# Reading a nanobody interface through its substitutions

The target is a DUF2750 domain-containing protein from Alteromonadaceae.

Target sequence: MNEISQENFLALSKMLPELRFEYALTQMIEKQSLWGLYGENGWVMLKADDDACIPIWPHKEFAEAWVKNEFPDCQPKQIDFVEWIGTWLPGMKNNNTLVLVFPLGDDEEGIMLEAEEMIDCIEEDLKKLAANDPS

Starting nanobody, numbered sequentially along the chain rather than by an antibody scheme: QVQLQESGGGLVQAGGSLRLSCAASRSIIDSSVMNWYRQPPGMQRELVATITVNGLTIYADSVKGRFTISRDRARNTVYLQMNSLKPEDTGVYYCNALDFNSARVYVNDYWGQGTQVTVSS

This is the structural model for those sequences.
Amino acid sequence: MNEISQENFLALSKMLPELRFEYALTQMIEKQSLWGLYGENGWVMLKADDDACIPIWPHKEFAEAWVKNEFPDCQPKQIDFVEWIGTWLPGMKNNNTLVLVFPLGDDEEGIMLEAEEMIDCIEEDLKKLAANDPS
Amino acid sequence: QVQLQESGGGLVQAGGSLRLSCAASRSIIDSSVMNWYRQPPGMQRELVATITVNGLTIYADSVKGRFTISRDRARNTVYLQMNSLKPEDTGVYYCNALDFNSARVYVNDYWGQGTQVTVSS
């Protein structure tokens, strides 16, 4: 079942990478989840000689659209937000694994950032939410 | 083939303590973020505690101050010490390892089979 409409899919596909990053950050906090790719042997990690990164998306449909022939047996898999902040990002920080946020097709790279920077961004947004919580 | 094996579950009275163990291979223990999850009856599985390769520990709010995760590299084992247990802590507890080792094209995601913890009131 599609999470977003075709109209919204198209609108998001036209956003600049910086706007897609802001959207993805907002969505993972609001929906308490995000999407990666999962294959036979685990979660997909993109590797080059010097860098490793994990691609993530705010909506399943974008992960589906991004899958290339080199990942024919992979499928989108949801990552719980509590798991993302509690074990994924801390582990990625220790291993120097980067986050690739909301990449699109051939020409449209996402924002790539260090796990520590992603942690900082999330913590800032969560502090804003906690400040609005009346006790 | 079993990669992670939990033990130490059982029936305990509220206020009591249990210590769970997760035995793993040396390679998993040396290179993985180790986690404990629990699945309460009829509910979704939830992350309880994390210990990173460098020893940083992170806990769910519901267990902070009561539960302690630790890693014993000599015994290839991760522990979850559970004190001041409450009926709400009842569930199946799972050991999990996330291996971000750069020698692989995947983050390996290993799960144990679970051990039952039941806290009676």

Every structure and outcome here is a computer prediction, and none comes from a laboratory measurement.

## Step 1: A103Q/D109K

In the binder's CDR3, A103 grazes target K47 and D109 hydrogen-bonds to target W43. Would A103Q/D109K disrupt binding?

Yes, predicted binding is severely disrupted, and the starting design remains the running best. The variant has no reliable pose from which to read contacts. Lysine cannot accept a hydrogen bond from the tryptophan NH as aspartate can, which may matter, although A103Q could share the blame.

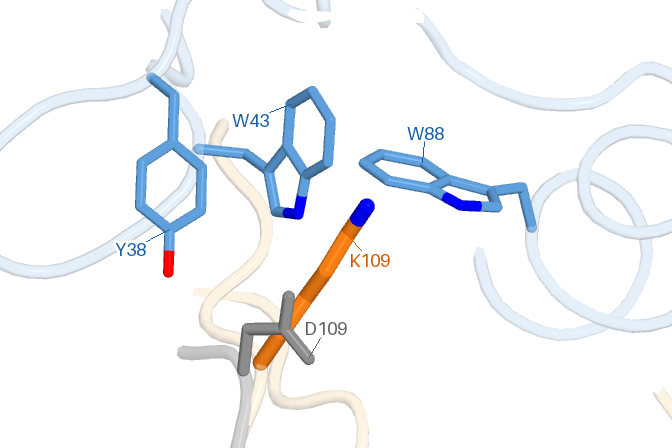
D109K laid onto the earlier pose near target Y38, W43 and W88, with the old side chain gray, the new one orange and target residues blue. Throughout, dashed lines are the polar contacts of just the one model drawn; the description keeps to bonds found in a majority of the models.

## Step 2: N35L/N108S

Binder N35, in CDR1, rests against target T87 and hydrogen-bonds to it, while N108, in CDR3, bonds to the backbone of target N41. Does N35L/N108S favor or disfavor binding?

It strongly disfavors predicted binding, and the model cannot place the binder with confidence. Leucine has no polar group and serine has a shorter reach, so both hydrogen bonds may be at risk.

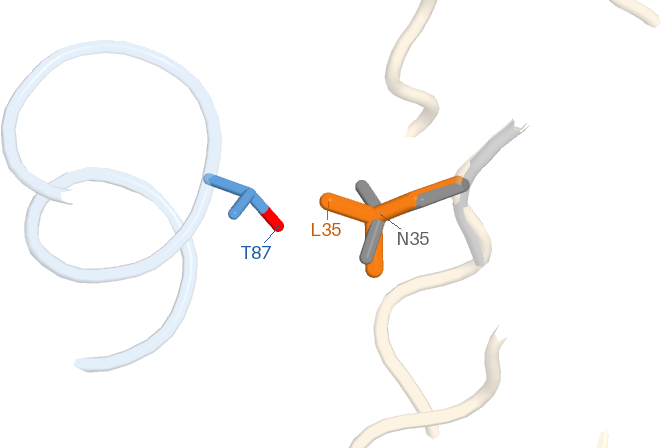
N35L laid onto the earlier pose beside target T87.

## Step 3: N35S/L98F

Consider N35S/L98F, which alters the same partner of target T87 along with a CDR3 leucine lying against target W88. Does it raise, lower or preserve binding?

It lowers predicted binding sharply, leaving the pose uncertain. Serine may fall short of T87, or phenylalanine may crowd W88. The pair does not tell us which.

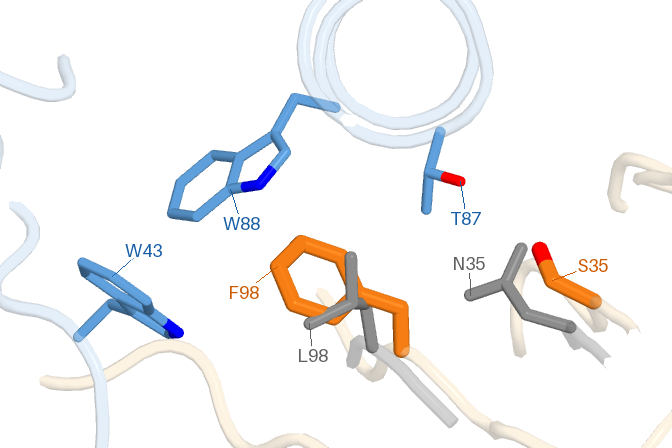
L98F and N35S with target W43, T87 and W88.

## Step 4: N101R/Y106N

In CDR3, binder N101 only brushes target M45 and N95, whereas Y106 lies across target N41, G42, W43 and V44. What is the verdict on N101R/Y106N?

Unfavorable: predicted binding is weaker, with no dependable pose. A small asparagine probably covers less of the target than tyrosine does, though the arginine at 101 may also contribute.

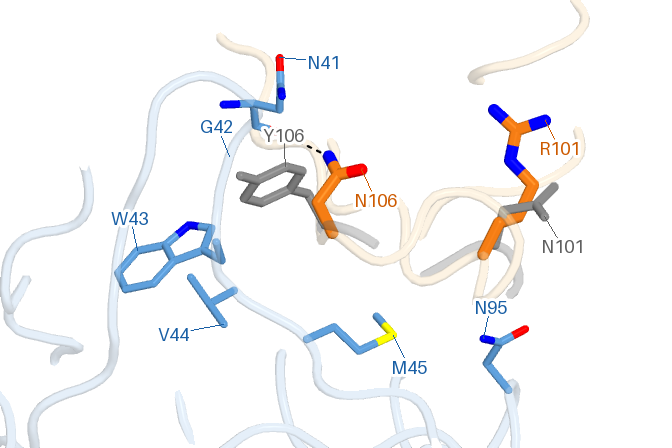
Y106N and N101R with target N41 through M45 and N95.

## Step 5: F100Y

Binder F100, in CDR3, nestles among target I54, W88, G91, M92 and N95, and its backbone hydrogen-bonds to N95. True or false: F100Y makes a weaker binder?

True, it is predicted to be much weaker, and no convincing pose emerges. A single added hydroxyl is responsible. The likely explanation is a closely fitted, largely hydrophobic pocket that suits phenylalanine in both shape and polarity.

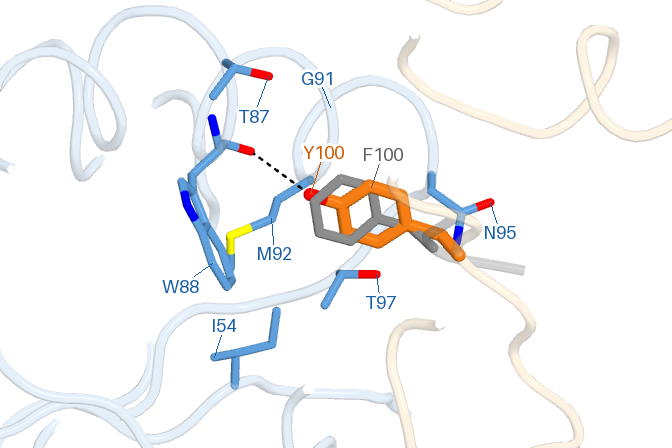
F100Y among target I54, T87, W88, G91, M92, N95 and T97.

## Step 6: T52S

Binder T52, in CDR2, touches target P90 and hydrogen-bonds to target N94. Should we prioritize T52S when choosing binders to make?

No, predicted binding falls steeply and the pose becomes unreliable. Serine keeps the hydroxyl but lacks threonine's methyl group. That methyl may supply contact with the proline ring, or hold the side chain in a useful orientation.

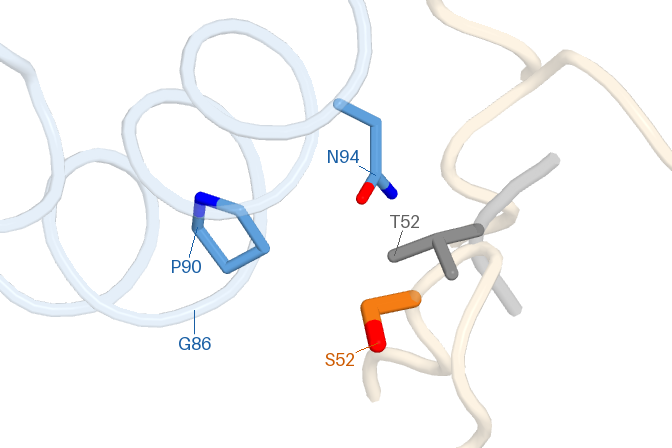
T52S near target G86, P90 and N94.

## Step 7: F100Q/A103Q

Binder F100 fills the pocket around target W88 and M92, and A103 sits at the fringe by target K47. Would F100Q/A103Q disrupt binding?

Yes, the predicted loss is large, with no trustworthy pose. A flexible, polar glutamine seems a poor replacement for the ring, in keeping with step 5. A103Q has not been tested alone, so its share is unknown.

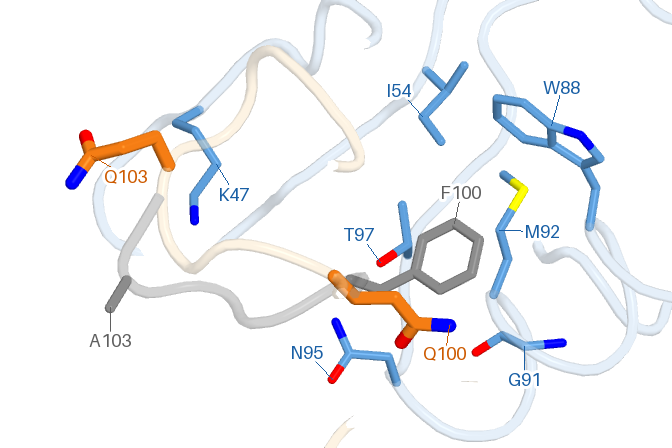
F100Q and A103Q laid onto the earlier pose, with target K47, I54, W88, M92 and N95 among the residues drawn.

## Step 8: I58V/Y106F

Binder I58, in CDR2, leans on target P90, and Y106 covers target N41 through V44. Does I58V/Y106F favor or disfavor binding?

It does neither: predicted binding is about the same, and we keep the starting design. F106 touches the same four target residues, while V58 leaves P90 and merely skims G86. Neither the tyrosine hydroxyl nor this particular proline contact appears essential.

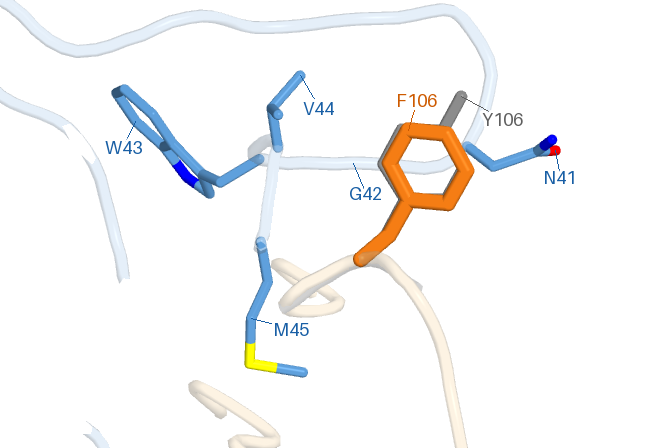
Y106F beside target N41 through M45.

## Step 9: I58S/F100V

Consider I58S/F100V, which changes the binder's isoleucine against target P90 and its phenylalanine in the W88 pocket. Does it raise, lower or preserve binding?

It lowers predicted binding greatly, and the binder's placement is uncertain. Valine is hydrophobic but probably too small to fill the pocket. Serine at 58 may add to the loss.

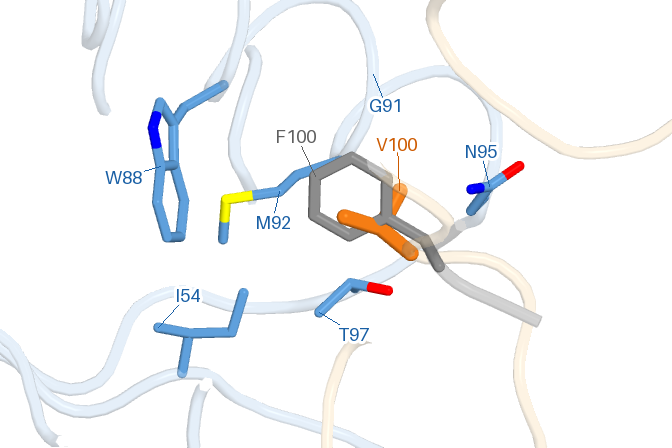
F100V among target I54, W88, G91, M92, N95 and T97.

## Step 10: V105I/Y106R

In CDR3, binder V105 makes a backbone-to-backbone hydrogen bond with target M45, next to Y106 on target N41 through V44. What is the verdict on V105I/Y106R?

Favorable: predicted binding is stronger, and this becomes the running best. I105 now contacts target K47, though the backbone bond is no longer seen. R106 keeps only N41 and G42, and binder V107 gains contact with target W88.

So position 106 need not be aromatic, and a long side chain may be enough. The gain could reflect better seating of the loop, but we cannot assign it to either substitution.

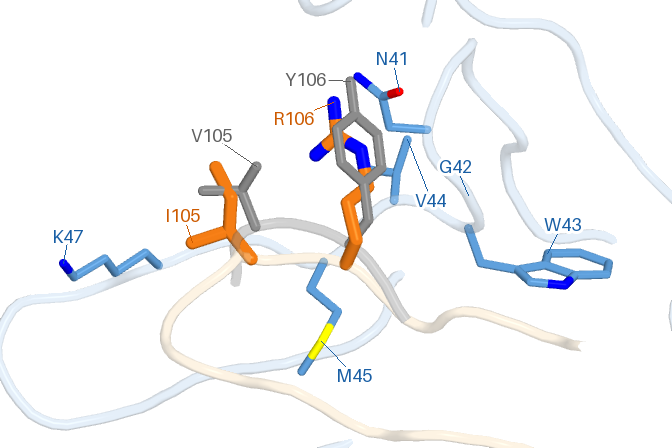
Y106R and V105I with target N41 through M45 and K47.

## Step 11: S102D/V107L

In the new running best, binder S102, in CDR3, lightly touches target M45, A52 and N95. V107 pairs its backbone with target W43 and sits against W43, M45, I54 and W88. True or false: S102D/V107L makes a weaker binder?

True, it is predicted to be far weaker, with no settled pose. Aspartate may be repelled by nearby target D50 and D51. Leucine may also fit less well than valine, whose β-branched shape suits strand pairing.

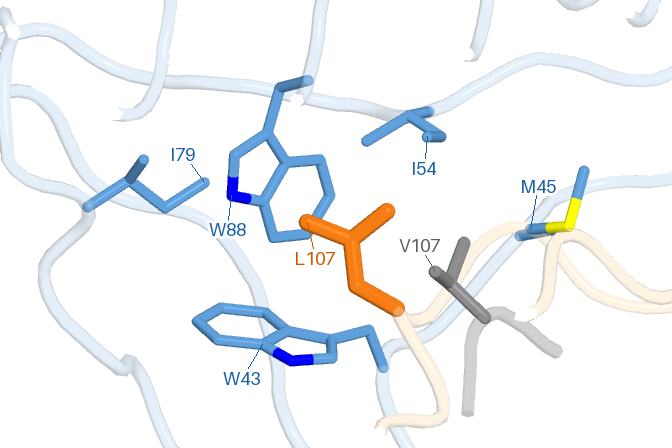
V107L laid onto the earlier pose among target W43, M45, I54, I79 and W88.

## Step 12: S102R

Binder S102 still makes only glancing contact with target M45, A52 and N95. Should we prioritize S102R?

Yes, predicted binding rises greatly, and S102R joins the running best. The arginine hydrogen-bonds to the backbones of target D50, N95 and N96 and lies against A52 and N95. Binder F100 loses side-chain contact with N95, and V107 with M45.

This substitution stands alone, so it earns the credit. Arginine's length and multiple hydrogen-bond donors probably let it reach carbonyls that serine cannot, and its charge suits the acidic neighborhood.

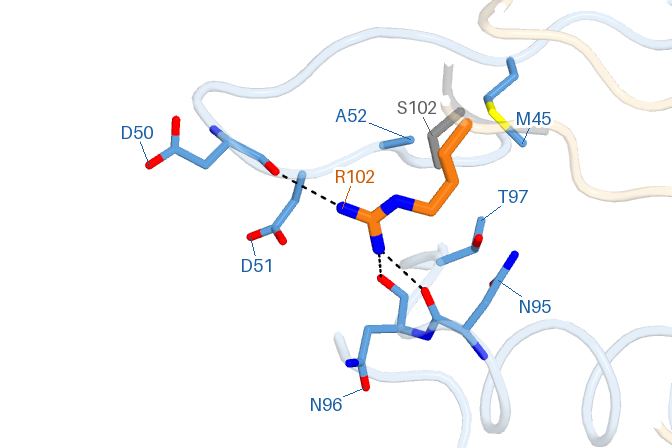
S102R with target M45, D50, D51, A52, N95, N96 and T97.

## Step 13: T50H/I105F

Binder T50, in CDR2, hydrogen-bonds to the backbone of target G86 and touches T87. I105 now rests on target M45 and L46. Would T50H/I105F disrupt binding?

Yes, predicted binding drops heavily and no pose is credible. Both substitutions introduce rings. Histidine may not fit where threonine approaches the target helix so closely, and phenylalanine may be too bulky beside the strand.

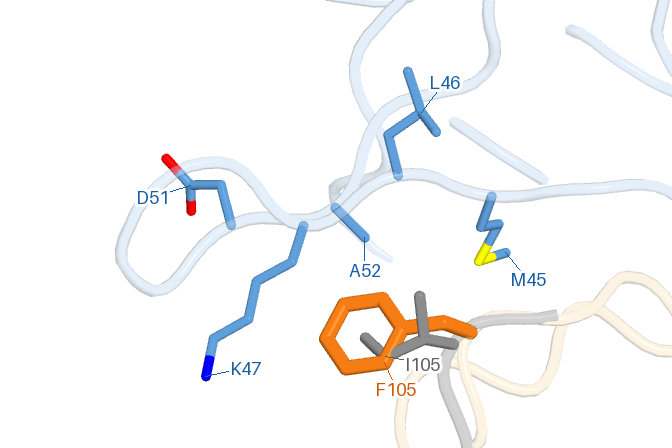
I105F near target M45, L46, K47, D51 and A52.

## Step 14: I58F/I105L

Binder I58 contacts target P90, and I105 contacts target M45 and L46. Does I58F/I105L favor or disfavor binding?

It favors predicted binding, and both substitutions are carried forward. F58 lies on target V82 and G86. L105 touches target M45 and K47 and restores the backbone bond with M45. Elsewhere, binder framework L47 gains contact with target E83, and F100 trades its backbone bond to target N95 for side-chain contact.

The broad ring plausibly suits the helix surface left open by glycine, while leucine may ease the backbone pairing. Either or both could explain the gain.

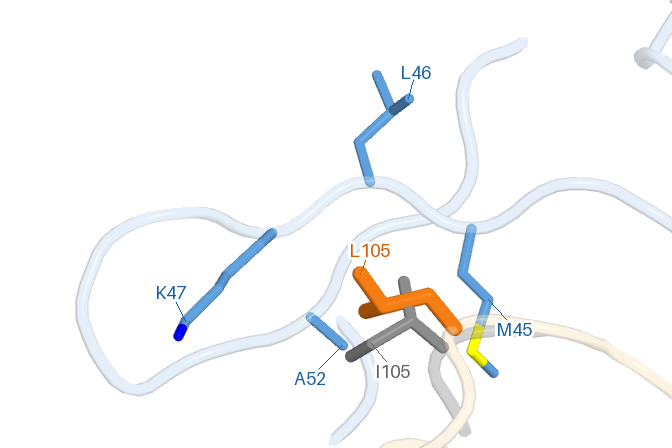
I105L beside target M45, L46, K47 and A52.

## Step 15: R102D/V107F

Binder R102 now forms a salt bridge with target D51, touches A52 and N95, and bonds to the N95 and N96 backbones. V107 pairs with target W43 and touches W43 and M45. Does R102D/V107F raise, lower or preserve binding?

It lowers predicted binding by a wide margin. D102 only grazes target M45, and the arginine's whole network is gone. F107 keeps the backbone bond and adds contacts with target I54 and W88, yet more contact does not rescue the design. Reversing the charge beside D51 is the likeliest cause, though it is not isolated.

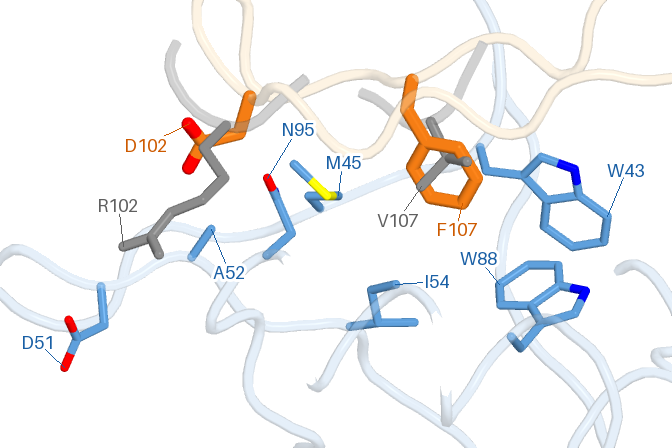
V107F and R102D with target W43, M45, D51, A52, I54, W88 and N95.

## Step 16: V107F/D109V

Binder V107 holds target W43 and M45, while D109 by now has only slight contact with W43. What is the verdict on V107F/D109V?

Unfavorable: predicted binding is much weaker, and the pose is in doubt. V107F fares badly even with R102 intact, which suggests that a bulky residue is unwelcome here. However, D109 may matter in a way its faint contact does not reveal.

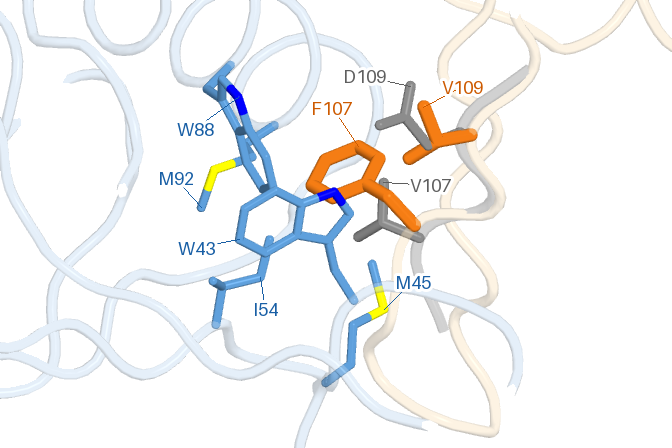
V107F and D109V laid onto the earlier pose with target W43, M45, I54, W88 and M92.

## Step 17: L98D/R106T

Binder L98 sits against target W88, and R106 against target N41 and G42. True or false: L98D/R106T makes a weaker binder?

True, predicted binding is far weaker, with no reliable placement. Burying a carboxylate against tryptophan is probably costly. Threonine may also be too short at 106, as asparagine may have been in step 4.

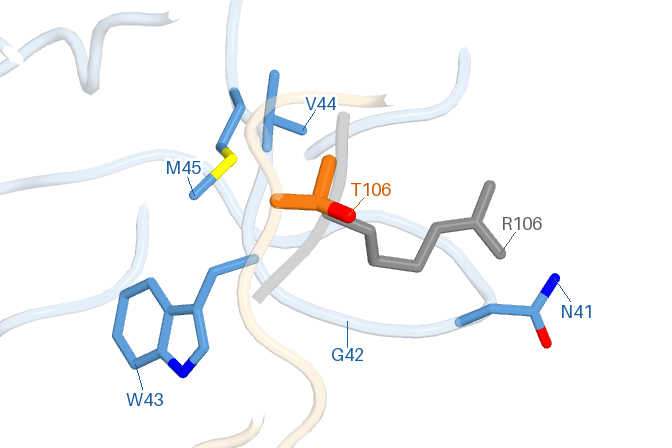
R106T laid onto the earlier pose beside target N41 through M45.

## Step 18: V33L/T50S

Binder V33, in CDR1, just brushes target T87 and G91. T50 touches target G86 and T87 and bonds to the G86 backbone. Should we prioritize V33L/T50S?

No, predicted binding falls a long way. L33 presses more fully on T87 and G91, but S50 loses both the bond and the contact with G86, keeping only T87. Threonine's branch may be what aims its hydroxyl, although crowding by L33 is also possible.

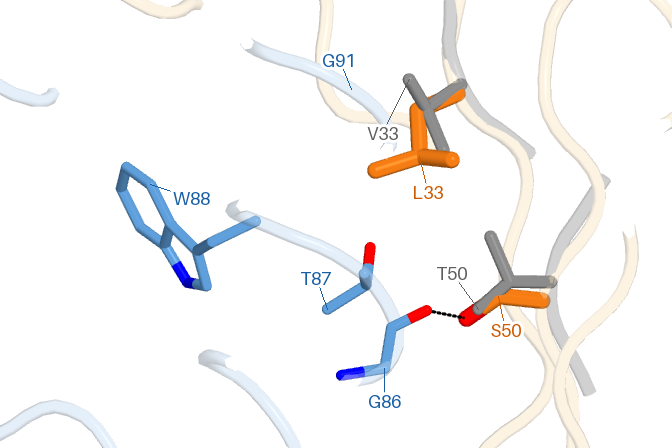
T50S and V33L with target G86, T87, W88 and G91.

## What this target wants from a binder

The best design overall comes from step 14 and differs from the start by I58F/S102R/V105L/Y106R. Its interface is confidently modelled, and its predicted binding is far stronger.

Final sequence: QVQLQESGGGLVQAGGSLRLSCAASRSIIDSSVMNWYRQPPGMQRELVATITVNGLTFYADSVKGRFTISRDRARNTVYLQMNSLKPEDTGVYYCNALDFNRARLRVNDYWGQGTQVTVSS

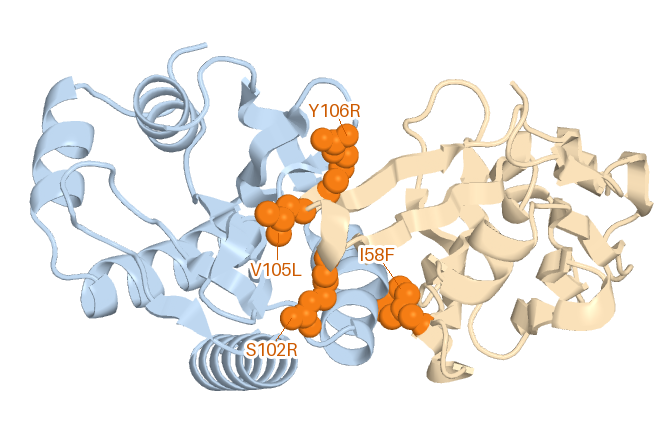
The whole final complex, with the target pale blue, the binder pale orange and the side chains that differ from the start as orange spheres.

The predictions most clearly favor three binder residues, each tested by a single substitution: F100 in the pocket formed by target I54, W88, G91 and M92; R102 reaching target D51 and the N95 and N96 backbones; and T52 against target P90 and N94.

The evidence elsewhere comes from paired substitutions and is less certain. Along the target strand at W43 and M45, the predictions favor aliphatic residues that allow backbone pairing, L105 and V107, with a large residue such as arginine at 106. On the target helix, they favor small polar N35 and T50 at G86 and T87, hydrophobic L98 on W88, and F58 over V82 and G86. Binder N54 on target N94 and framework Y37 and L47 near target E83 also contribute contacts, but are never varied.

The predictions argue against replacing F100, putting an acid at 98 or 102, enlarging V107, shortening 106 or giving up D109. They also warn against changes that merely look conservative: one added hydroxyl at 100, or one missing methyl at 52, is enough to undo the modelled interface.